# Comparing minibinder swaps against a Bacillota methyltransferase domain-containing protein

The target is a methyltransferase domain-containing protein from Bacillota.

Target sequence: MKKVVYDKHYQNENYFGKPYSGLVDFFSNYEPKCRVLDLGCGQGRDSLVLARMGYQVTGVDISSVGISQMNRTAALENLAVRGIIGDVYTYRIDESYDMVLLDSMFHFYTKDRKKEKELLLRILSELKTDGVLCNFMQKGQEREKYYEKILAESGHQLVTIVEGYTEYLEFADAFHMHIVKKI

Starting minibinder: MEDKTLEELKAMSQQGKFYYAAYMFRAIQAGEKVSAASARALIQMIMEDLGDDSMKEDADGITDESLKDPAFAKKIRKHISRFIVKFGPK

The two are predicted to dock like this:
């Protein structure tokens, strides 16, 4: 994995801009504020914004520099954020989390499809009953069809709370936003 | 922005690849003149790093004239953003 390269980039806080407007709209309007696991949190773009809204956030990322930057910002602002250096492919989800945030964790390019499918299925399995999965991934018809197929074949009962598109303003790109509750 | 061949891009660190890709994206978005050869080399590197050759037709079509077409330029920027989203930090 590209750990070393990511660590150098994390010294430039906010390098990739602000969270998607659709993410902000959903989480700001959701009540009650709850416990969120941000898998692949990087330097905490999403985690810090959610904590400012009143969520309790645990972020997991392989980048020690990103986690350190997020934890430092959280401490300075007195935010309920805990960053953990870890591999999202082995991190286990327990029942302490009400929501799991997956922002740019799935791309489903040919060489990655098997490992990403296995990860998504494990996350769905470990997500507690009434838990919420929040997925943001680059818009793409084949990518979205593959993602939807995985959910449909998973054997889990999922209720869609939100499905739509939002914009990644920094690079003028559309992201599929899919938020589901496990029942 | 410095022109790069495919071999030069492939030899860069991942950090260097990110900065070059982000710079090329913003230059094309701003309508700045960019080297068609460098843009083509970048898309070729992106195909290799993603393991996805679906962009090959678009890469082959990059010329100074085709990059002036807003719809085509947007398509090229979308390919660059795929790299940034996959390998960039959050």
């Amino acid at each position: 994995m590209k750990k070393v390269v990511y660590d150098k980039h994390y010294q430039n806080e906010n390098y990739f801009g602000k969270p998607y407007s659709g993410l902000v709209d959903f989480f700001s309007n959701y009540e009650p504020k709850c416990r969120v696991l941000d898998l692949g949190c990087g330097q905490g773009r999403d985690s810090l914004v959610l904590a400012r809204m009143g969520y309790q956030v645990t972020g997991v990322d392989i980048s020690s520099v990103g986690i350190s930057q997020m934890n430092r910002t959280a401490a300075l602002e007195n935010l309920a954020v805990r960053g953990i250096i870890g591999d999202v492919y082995t991190y286990r989800i327990d029942e302490s989390y009400d929501m799991v945030l997956l922002d740019s964790m799935f791309h489903f390019y040919t060489k990655d499809r098997k490992k990403e499918k296995e990860l998504l299925l494990r996350i769905l399995s470990e997500l507690k009953t009434d838990g919420v999965l929040c997925n943001f991934m680059q818009k793409g018809q084949e990518r979205e069809k593959y993602y939807e197929k995985i959910l449909a074949e998973s054997g889990h009962q999922l209720v869609t709370i939100v499905e739509g598109y939002t914009e990644y303003l920094e690079f003028a790109d559309a992201f599929h936003m899919h938020i589901v509750k496990k029942i | 922005m410095e022109d790069k061949t495919l071999e030069e891009l492939k030899a860069m660190s991942q950090q260097g690849k990110f900065y070059y890709a982000a710079y090329m994206f913003r230059a094309i978005q701003a309508g700045e003149k960019v080297s068609a050869a460098s843009a083509r080399a970048l898309i070729q590197m992106i195909m290799e790093d993603l393991g996805d050759d679906s962009m090959k037709e678009d890469a082959d079509g990059i010329t100074d004239e085709s990059l002036k077409d807003p719809a085509f330029a947007k398509k090229i920027r979308k390919h660059i953003s795929r790299f940034i989203v996959k390998f960039g930090p959050k």

Every structure and binding outcome here is a computed prediction, not a measurement.

## F87I and K90H

Swapping F87I and K90H into the starting binder is predicted to destabilize the complex. Binder Phe87 has no steady target contact, but Lys90 hydrogen-bonds to the target backbone at Gly40, Gln43 and Asp103. The mutant cannot be placed confidently. Losing Lys90 is the likelier cause, though the swaps are not separated, and neither is kept.

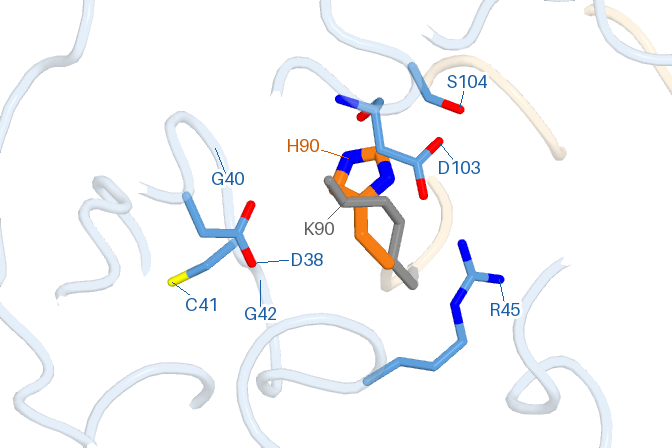
K90H near target Gly40, Cys41 and Asp103, with the old side chain gray, the new one orange and target residues blue. These views use one predicted model apiece and draw its polar contacts as dashes; the text counts only contacts that most of the models share.

## R26Q and S81Y

With R26Q and S81Y, the design is expected to be a much weaker binder than the start. Binder Arg26 originally rests against target Phe171, while binder Ser81 hydrogen-bonds to target Gln138 and Asp173. A tyrosine may be too bulky for that polar spot, but no reliable pose emerges and either swap could matter.

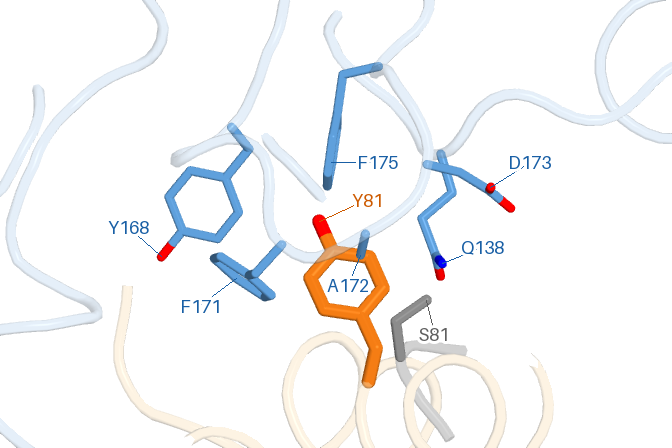
S81Y beside target Gln138, Phe171 and Asp173.

## D52L

D52L is predicted to stabilize the complex, making this the best design so far. The binder's loop residue lies against target Tyr109 both before and after. Leucine probably suits that aromatic ring better than aspartate, whose charge is costly to shield from water. Binder Val85 also gains contact with target Gln138.

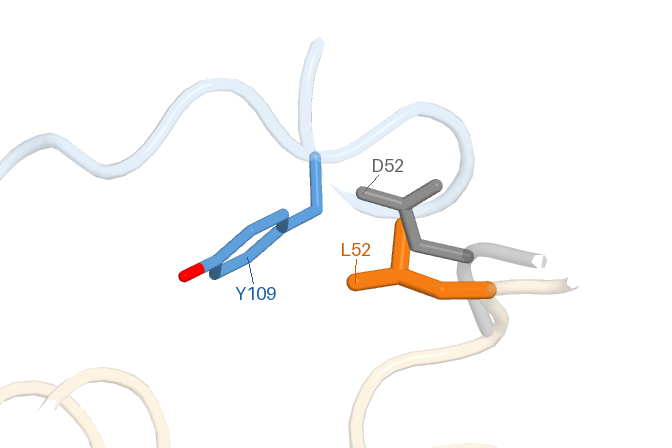
D52L next to target Tyr109.

## Y20I and I84W

Adding Y20I and I84W to the Leu52 design is expected to give a weaker binder, so both are dropped. Binder position 20 loses a glancing contact with target Tyr6. Binder Trp84 reaches target Phe16 as well as Phe171, but binder Ser81 loses its hydrogen bond to target Asp173. The larger ring may nudge the helix, although its effect is not isolated.

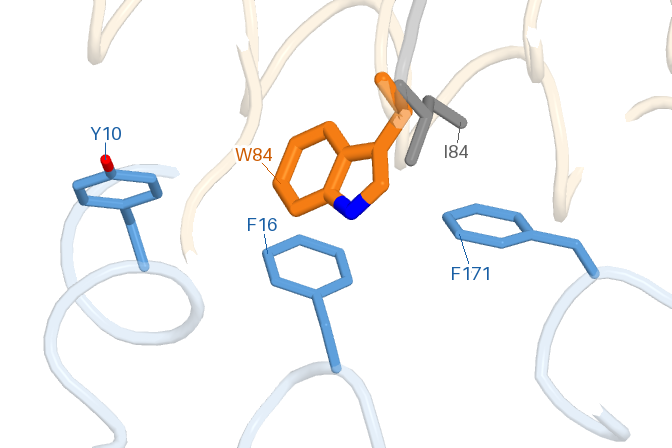
I84W among target Tyr10, Phe16 and Phe171.

## F25W

F25W leaves predicted stability about the same and is not retained. Binder Trp25 still meets target Phe171 and adds Ala172, while binder Ser81 loses its hydrogen bond to target Gln138. The site seems to accept either aromatic ring without rewarding extra size.

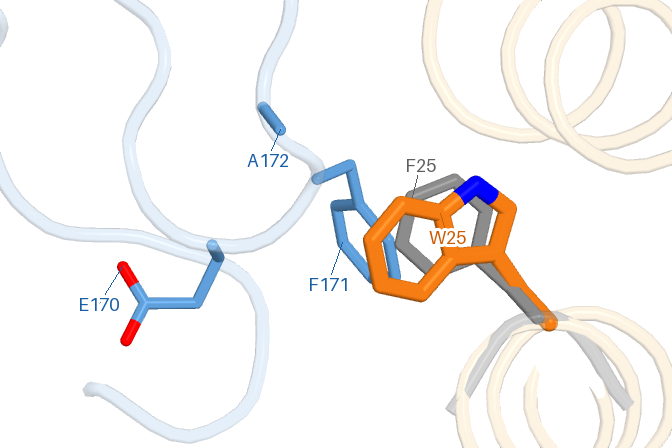
F25W beside target Glu170, Phe171 and Ala172.

## K90F

The K90F mutant is expected to be a weaker binder than the best design so far. Binder Phe90 settles against target Phe16, Arg45 and Tyr168, giving up the lysine's hydrogen bonds to the target backbone. A phenyl ring cannot donate such bonds, and the new packing apparently does not compensate.

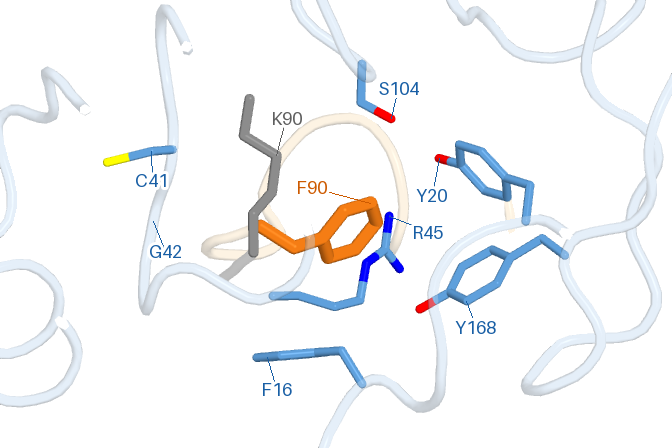
K90F with target Phe16, Arg45 and Tyr168.

## Q15I and K90Q

Together, Q15I and K90Q are predicted to destabilize the complex severely. They replace binder Gln15, which touches target Tyr10, and the lysine bonded to target Gly40 and Asp103. With no dependable model of the bound mutant, the loss cannot be divided between them.

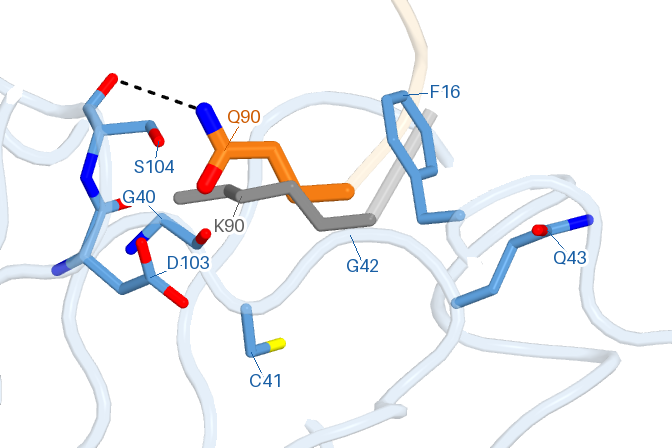
K90Q near target Gly40, Gln43 and Asp103.

## Y23E and R82S

The pair Y23E and R82S is expected to make a stronger binder, and both join Leu52 in the best design so far. Binder position 23 has no steady target contact either way. Binder Arg82 only grazes target Tyr109 and Gln138, whereas Ser82 hydrogen-bonds to Gln138, a bond its neighbor Ser81 gives up. Binder Lys78 also comes against target Asp173. The smaller serine may help this helix settle, but Glu23 could contribute too.

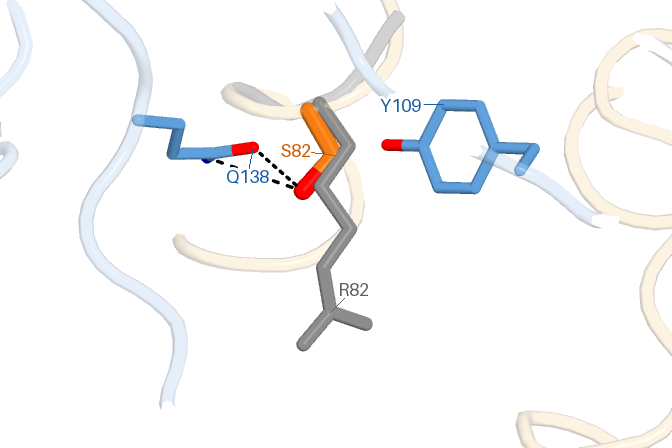
R82S beside target Tyr109 and Gln138.

## S82G

S82G is predicted to destabilize the complex, so the serine stays. Glycine has no hydroxyl to bond with target Gln138, and although binder Ser81 regains that partner, binder Lys78 shifts from target Asp173 to the backbone of target Lys139. The lost contacts and glycine's poor helix propensity are both plausible causes.

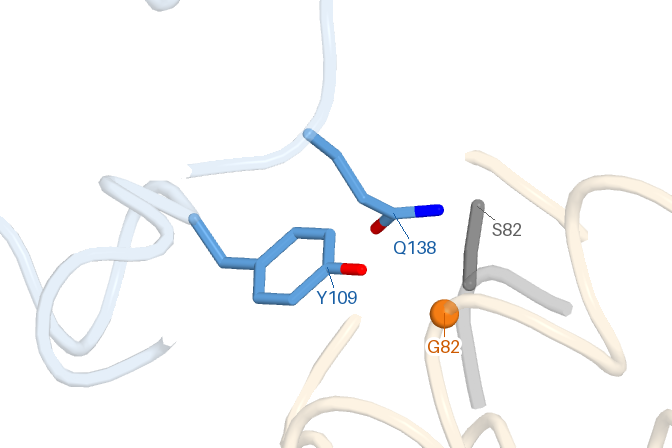
S82G near target Tyr109 and Gln138.

## Y19F

Expected binding hardly changes with Y19F, which is not carried forward. Binder Phe19 keeps the contacts with target Tyr15 and Phe16 but loses those with Tyr6 and His9. This suggests that the hydroxyl and those additional contacts contribute little.

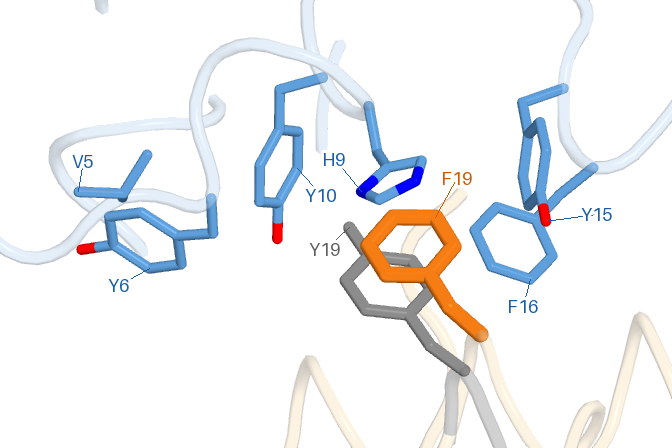
Y19F among target Tyr6, His9, Tyr15 and Phe16.

## L50W and K90Q

A far weaker binder is expected from L50W with K90Q. Binder Leu50 normally lies against target Tyr109, where tryptophan might be crowded, and the other swap removes the lysine's charge near the target backbone. No trustworthy pose is available to distinguish these explanations.

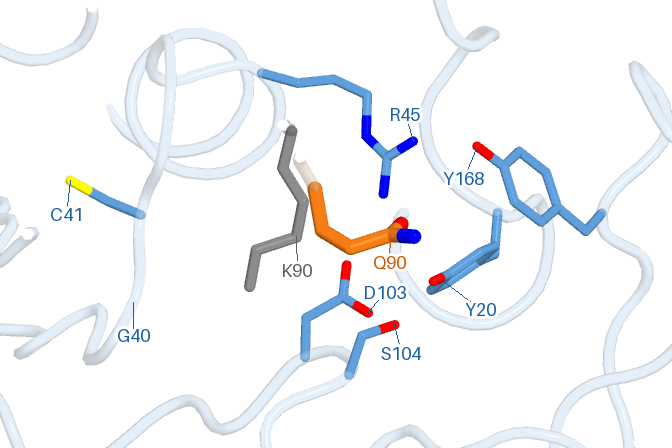
K90Q with target Gly40, Cys41 and Asp103.

## F18S and Q29R

F18S and Q29R are predicted to stabilize the complex greatly, and both enter the best design so far. Binder Ser18 still touches target Phe16 despite its smaller size. Binder Gln29 has no steady partner, but the longer Arg29 hydrogen-bonds to the backbone of target Glu170. That bond is an appealing explanation, though neither swap is tested alone.

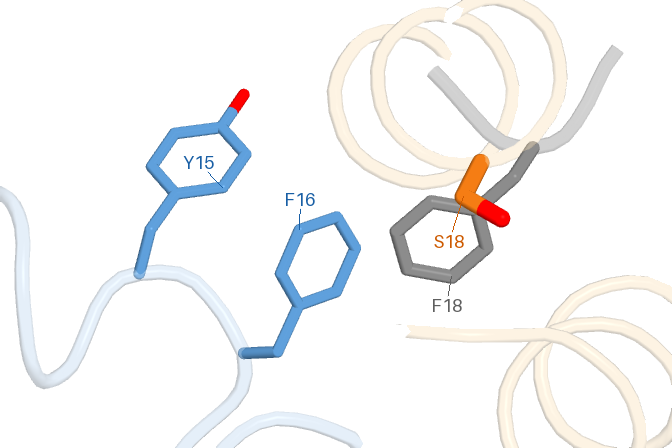
F18S beside target Tyr15 and Phe16.

## S81K and K90T

Combining S81K with K90T is expected to yield a much weaker binder. Binder Ser81 hydrogen-bonds to target Asp173, and lysine may be too long there despite its complementary charge. Binder Thr90 may be too short to reach target Gly40 and Asp103. Both ideas are tentative because the mutant's placement is uncertain.

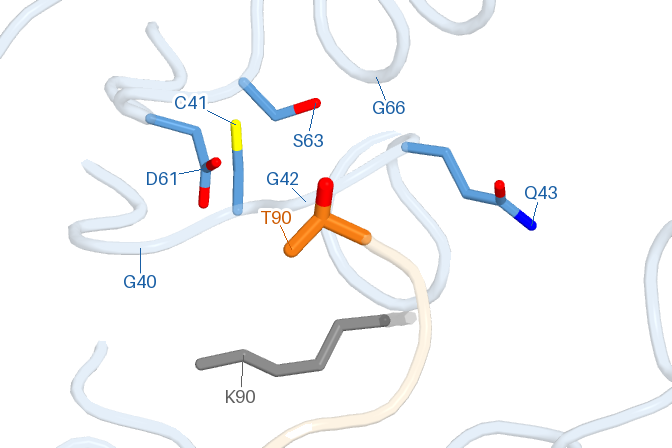
K90T, laid onto the earlier design's pose, near target Gly40, Cys41 and Gln43.

## K86N

On its own, K86N is predicted to destabilize the complex sharply. Binder Asn86 stays against target His107 and Tyr109 and adds a hydrogen bond to Gln138, but the salt bridge to target Asp112 disappears. Binder Lys78 and Ser81 also lose contacts with target Asp173. The positive charge therefore seems valuable, even with target Lys111 nearby.

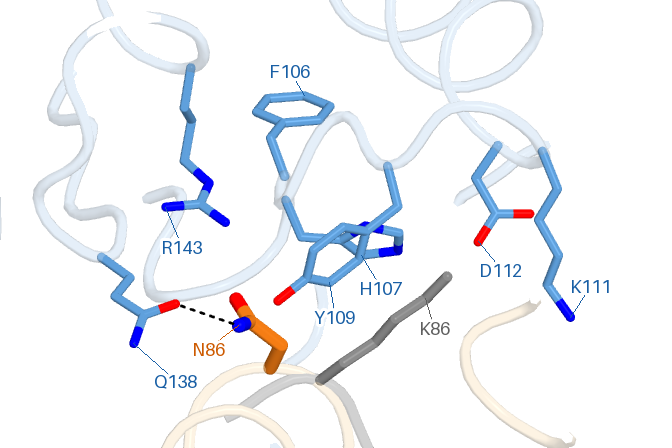
K86N among target His107, Tyr109, Asp112 and Gln138.

## G16D and I76L

G16D with I76L makes little difference to predicted stability, and neither is kept. These binder positions lack steady target contacts before and after, which fits the neutral result.

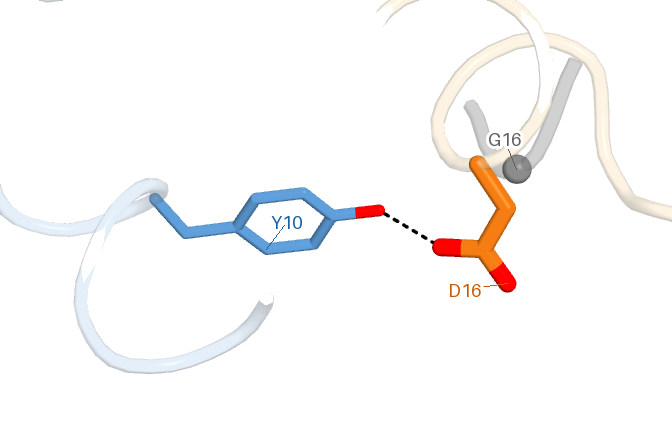
G16D with target Tyr10.

## K90Q

K90Q alone is expected to produce a weaker binder. Binder Gln90 preserves hydrogen bonds to the target backbone at Gly40, Gln43 and Asp103, but not Gly44, and binder Ala22 loses touch with target Phe16. A neutral amide probably engages backbone carbonyls less strongly than lysine's charged amine. The larger predicted losses alongside Q15I or L50W suggest those swaps add harm, though the parent designs differ.

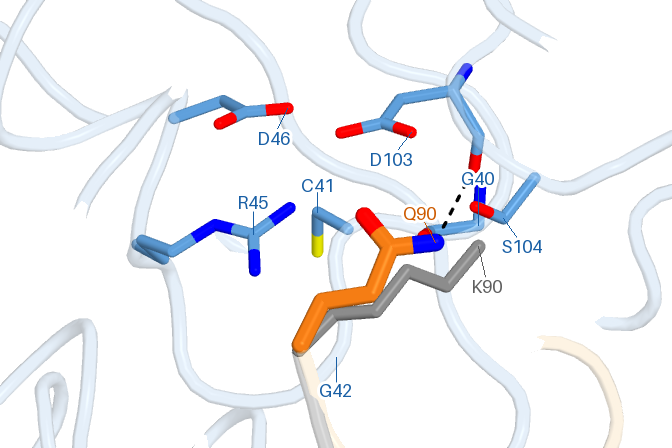
K90Q beside target Gly40, Gly42 and Asp103.

## K78T and K86L

K78T plus K86L is predicted to destabilize the complex heavily. Binder Thr78 loses the salt bridge to target Asp173. Binder Leu86 keeps contact with target His107 but loses Tyr109 and the salt bridge to Asp112. Given K86N, position 86 could explain much of this, but the pair leaves the shares unresolved.

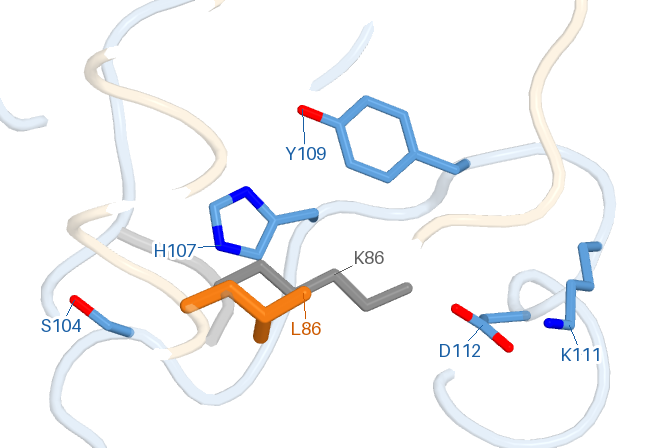
K86L near target His107, Tyr109 and Asp112.

## K78Q

The K78Q mutant is expected to bind about as well as the best design so far, which stays unchanged. Binder Gln78 replaces the salt bridge to target Asp173 with a hydrogen bond, so a neutral polar partner appears sufficient here.

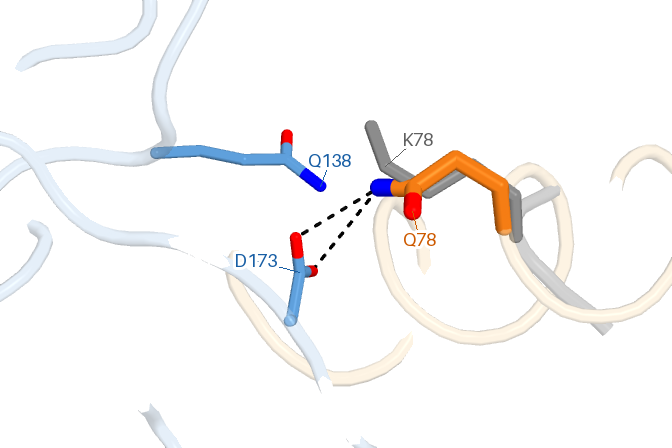
K78Q beside target Gln138 and Asp173.

## The best design and what the target wants

The overall best design carries F18S, Y23E, Q29R, D52L and R82S. It has a confidently modelled interface and is expected to be a far stronger binder than the start.

Final sequence: MEDKTLEELKAMSQQGKSYYAAEMFRAIRAGEKVSAASARALIQMIMEDLGLDSMKEDADGITDESLKDPAFAKKIRKHISSFIVKFGPK

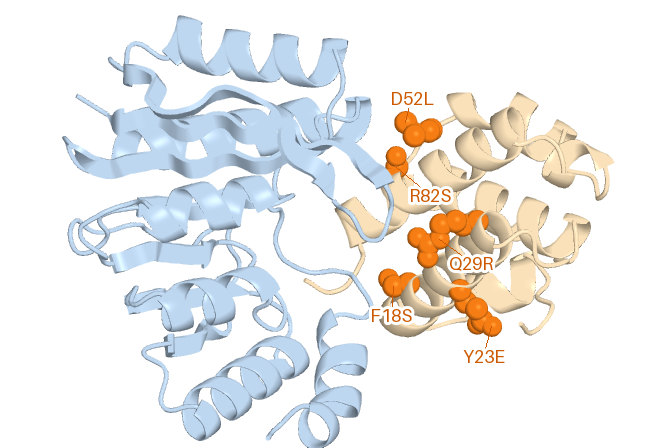
The whole final complex, with the target pale blue, the binder pale orange and side chains that differ from the start as orange spheres.

The predictions favor lysine at binder positions 86 and 90, the first pairing with target Asp112 and the second bonding to the target backbone at Gly40 and Asp103. Every mutant replacing either is predicted to be weaker, even when new contacts form.

Facing target Gln138 and Asp173, the favored pattern is small hydrogen-bonding side chains, binder Ser81 and Ser82, with lysine or glutamine at 78. Binder Arg29 reaches the backbone of target Glu170, though its predicted benefit is seen only together with Ser18.

The target's aromatic patches mostly take nonpolar partners. Binder Leu50 and Leu52 cover target Tyr109, while binder Tyr19, Ala22, Phe25 and Ile84 cover the patch of target Tyr15, Phe16 and Phe171. Binder Val85 meets target Tyr168 and Phe175.

The predictions tolerate the aromatic exchanges tried at binder positions 19 and 25, but argue against aspartate at 52 and glycine at 82. Bulky aromatics at 50, 81 and 84 also look unfavorable, although that evidence comes only from paired swaps.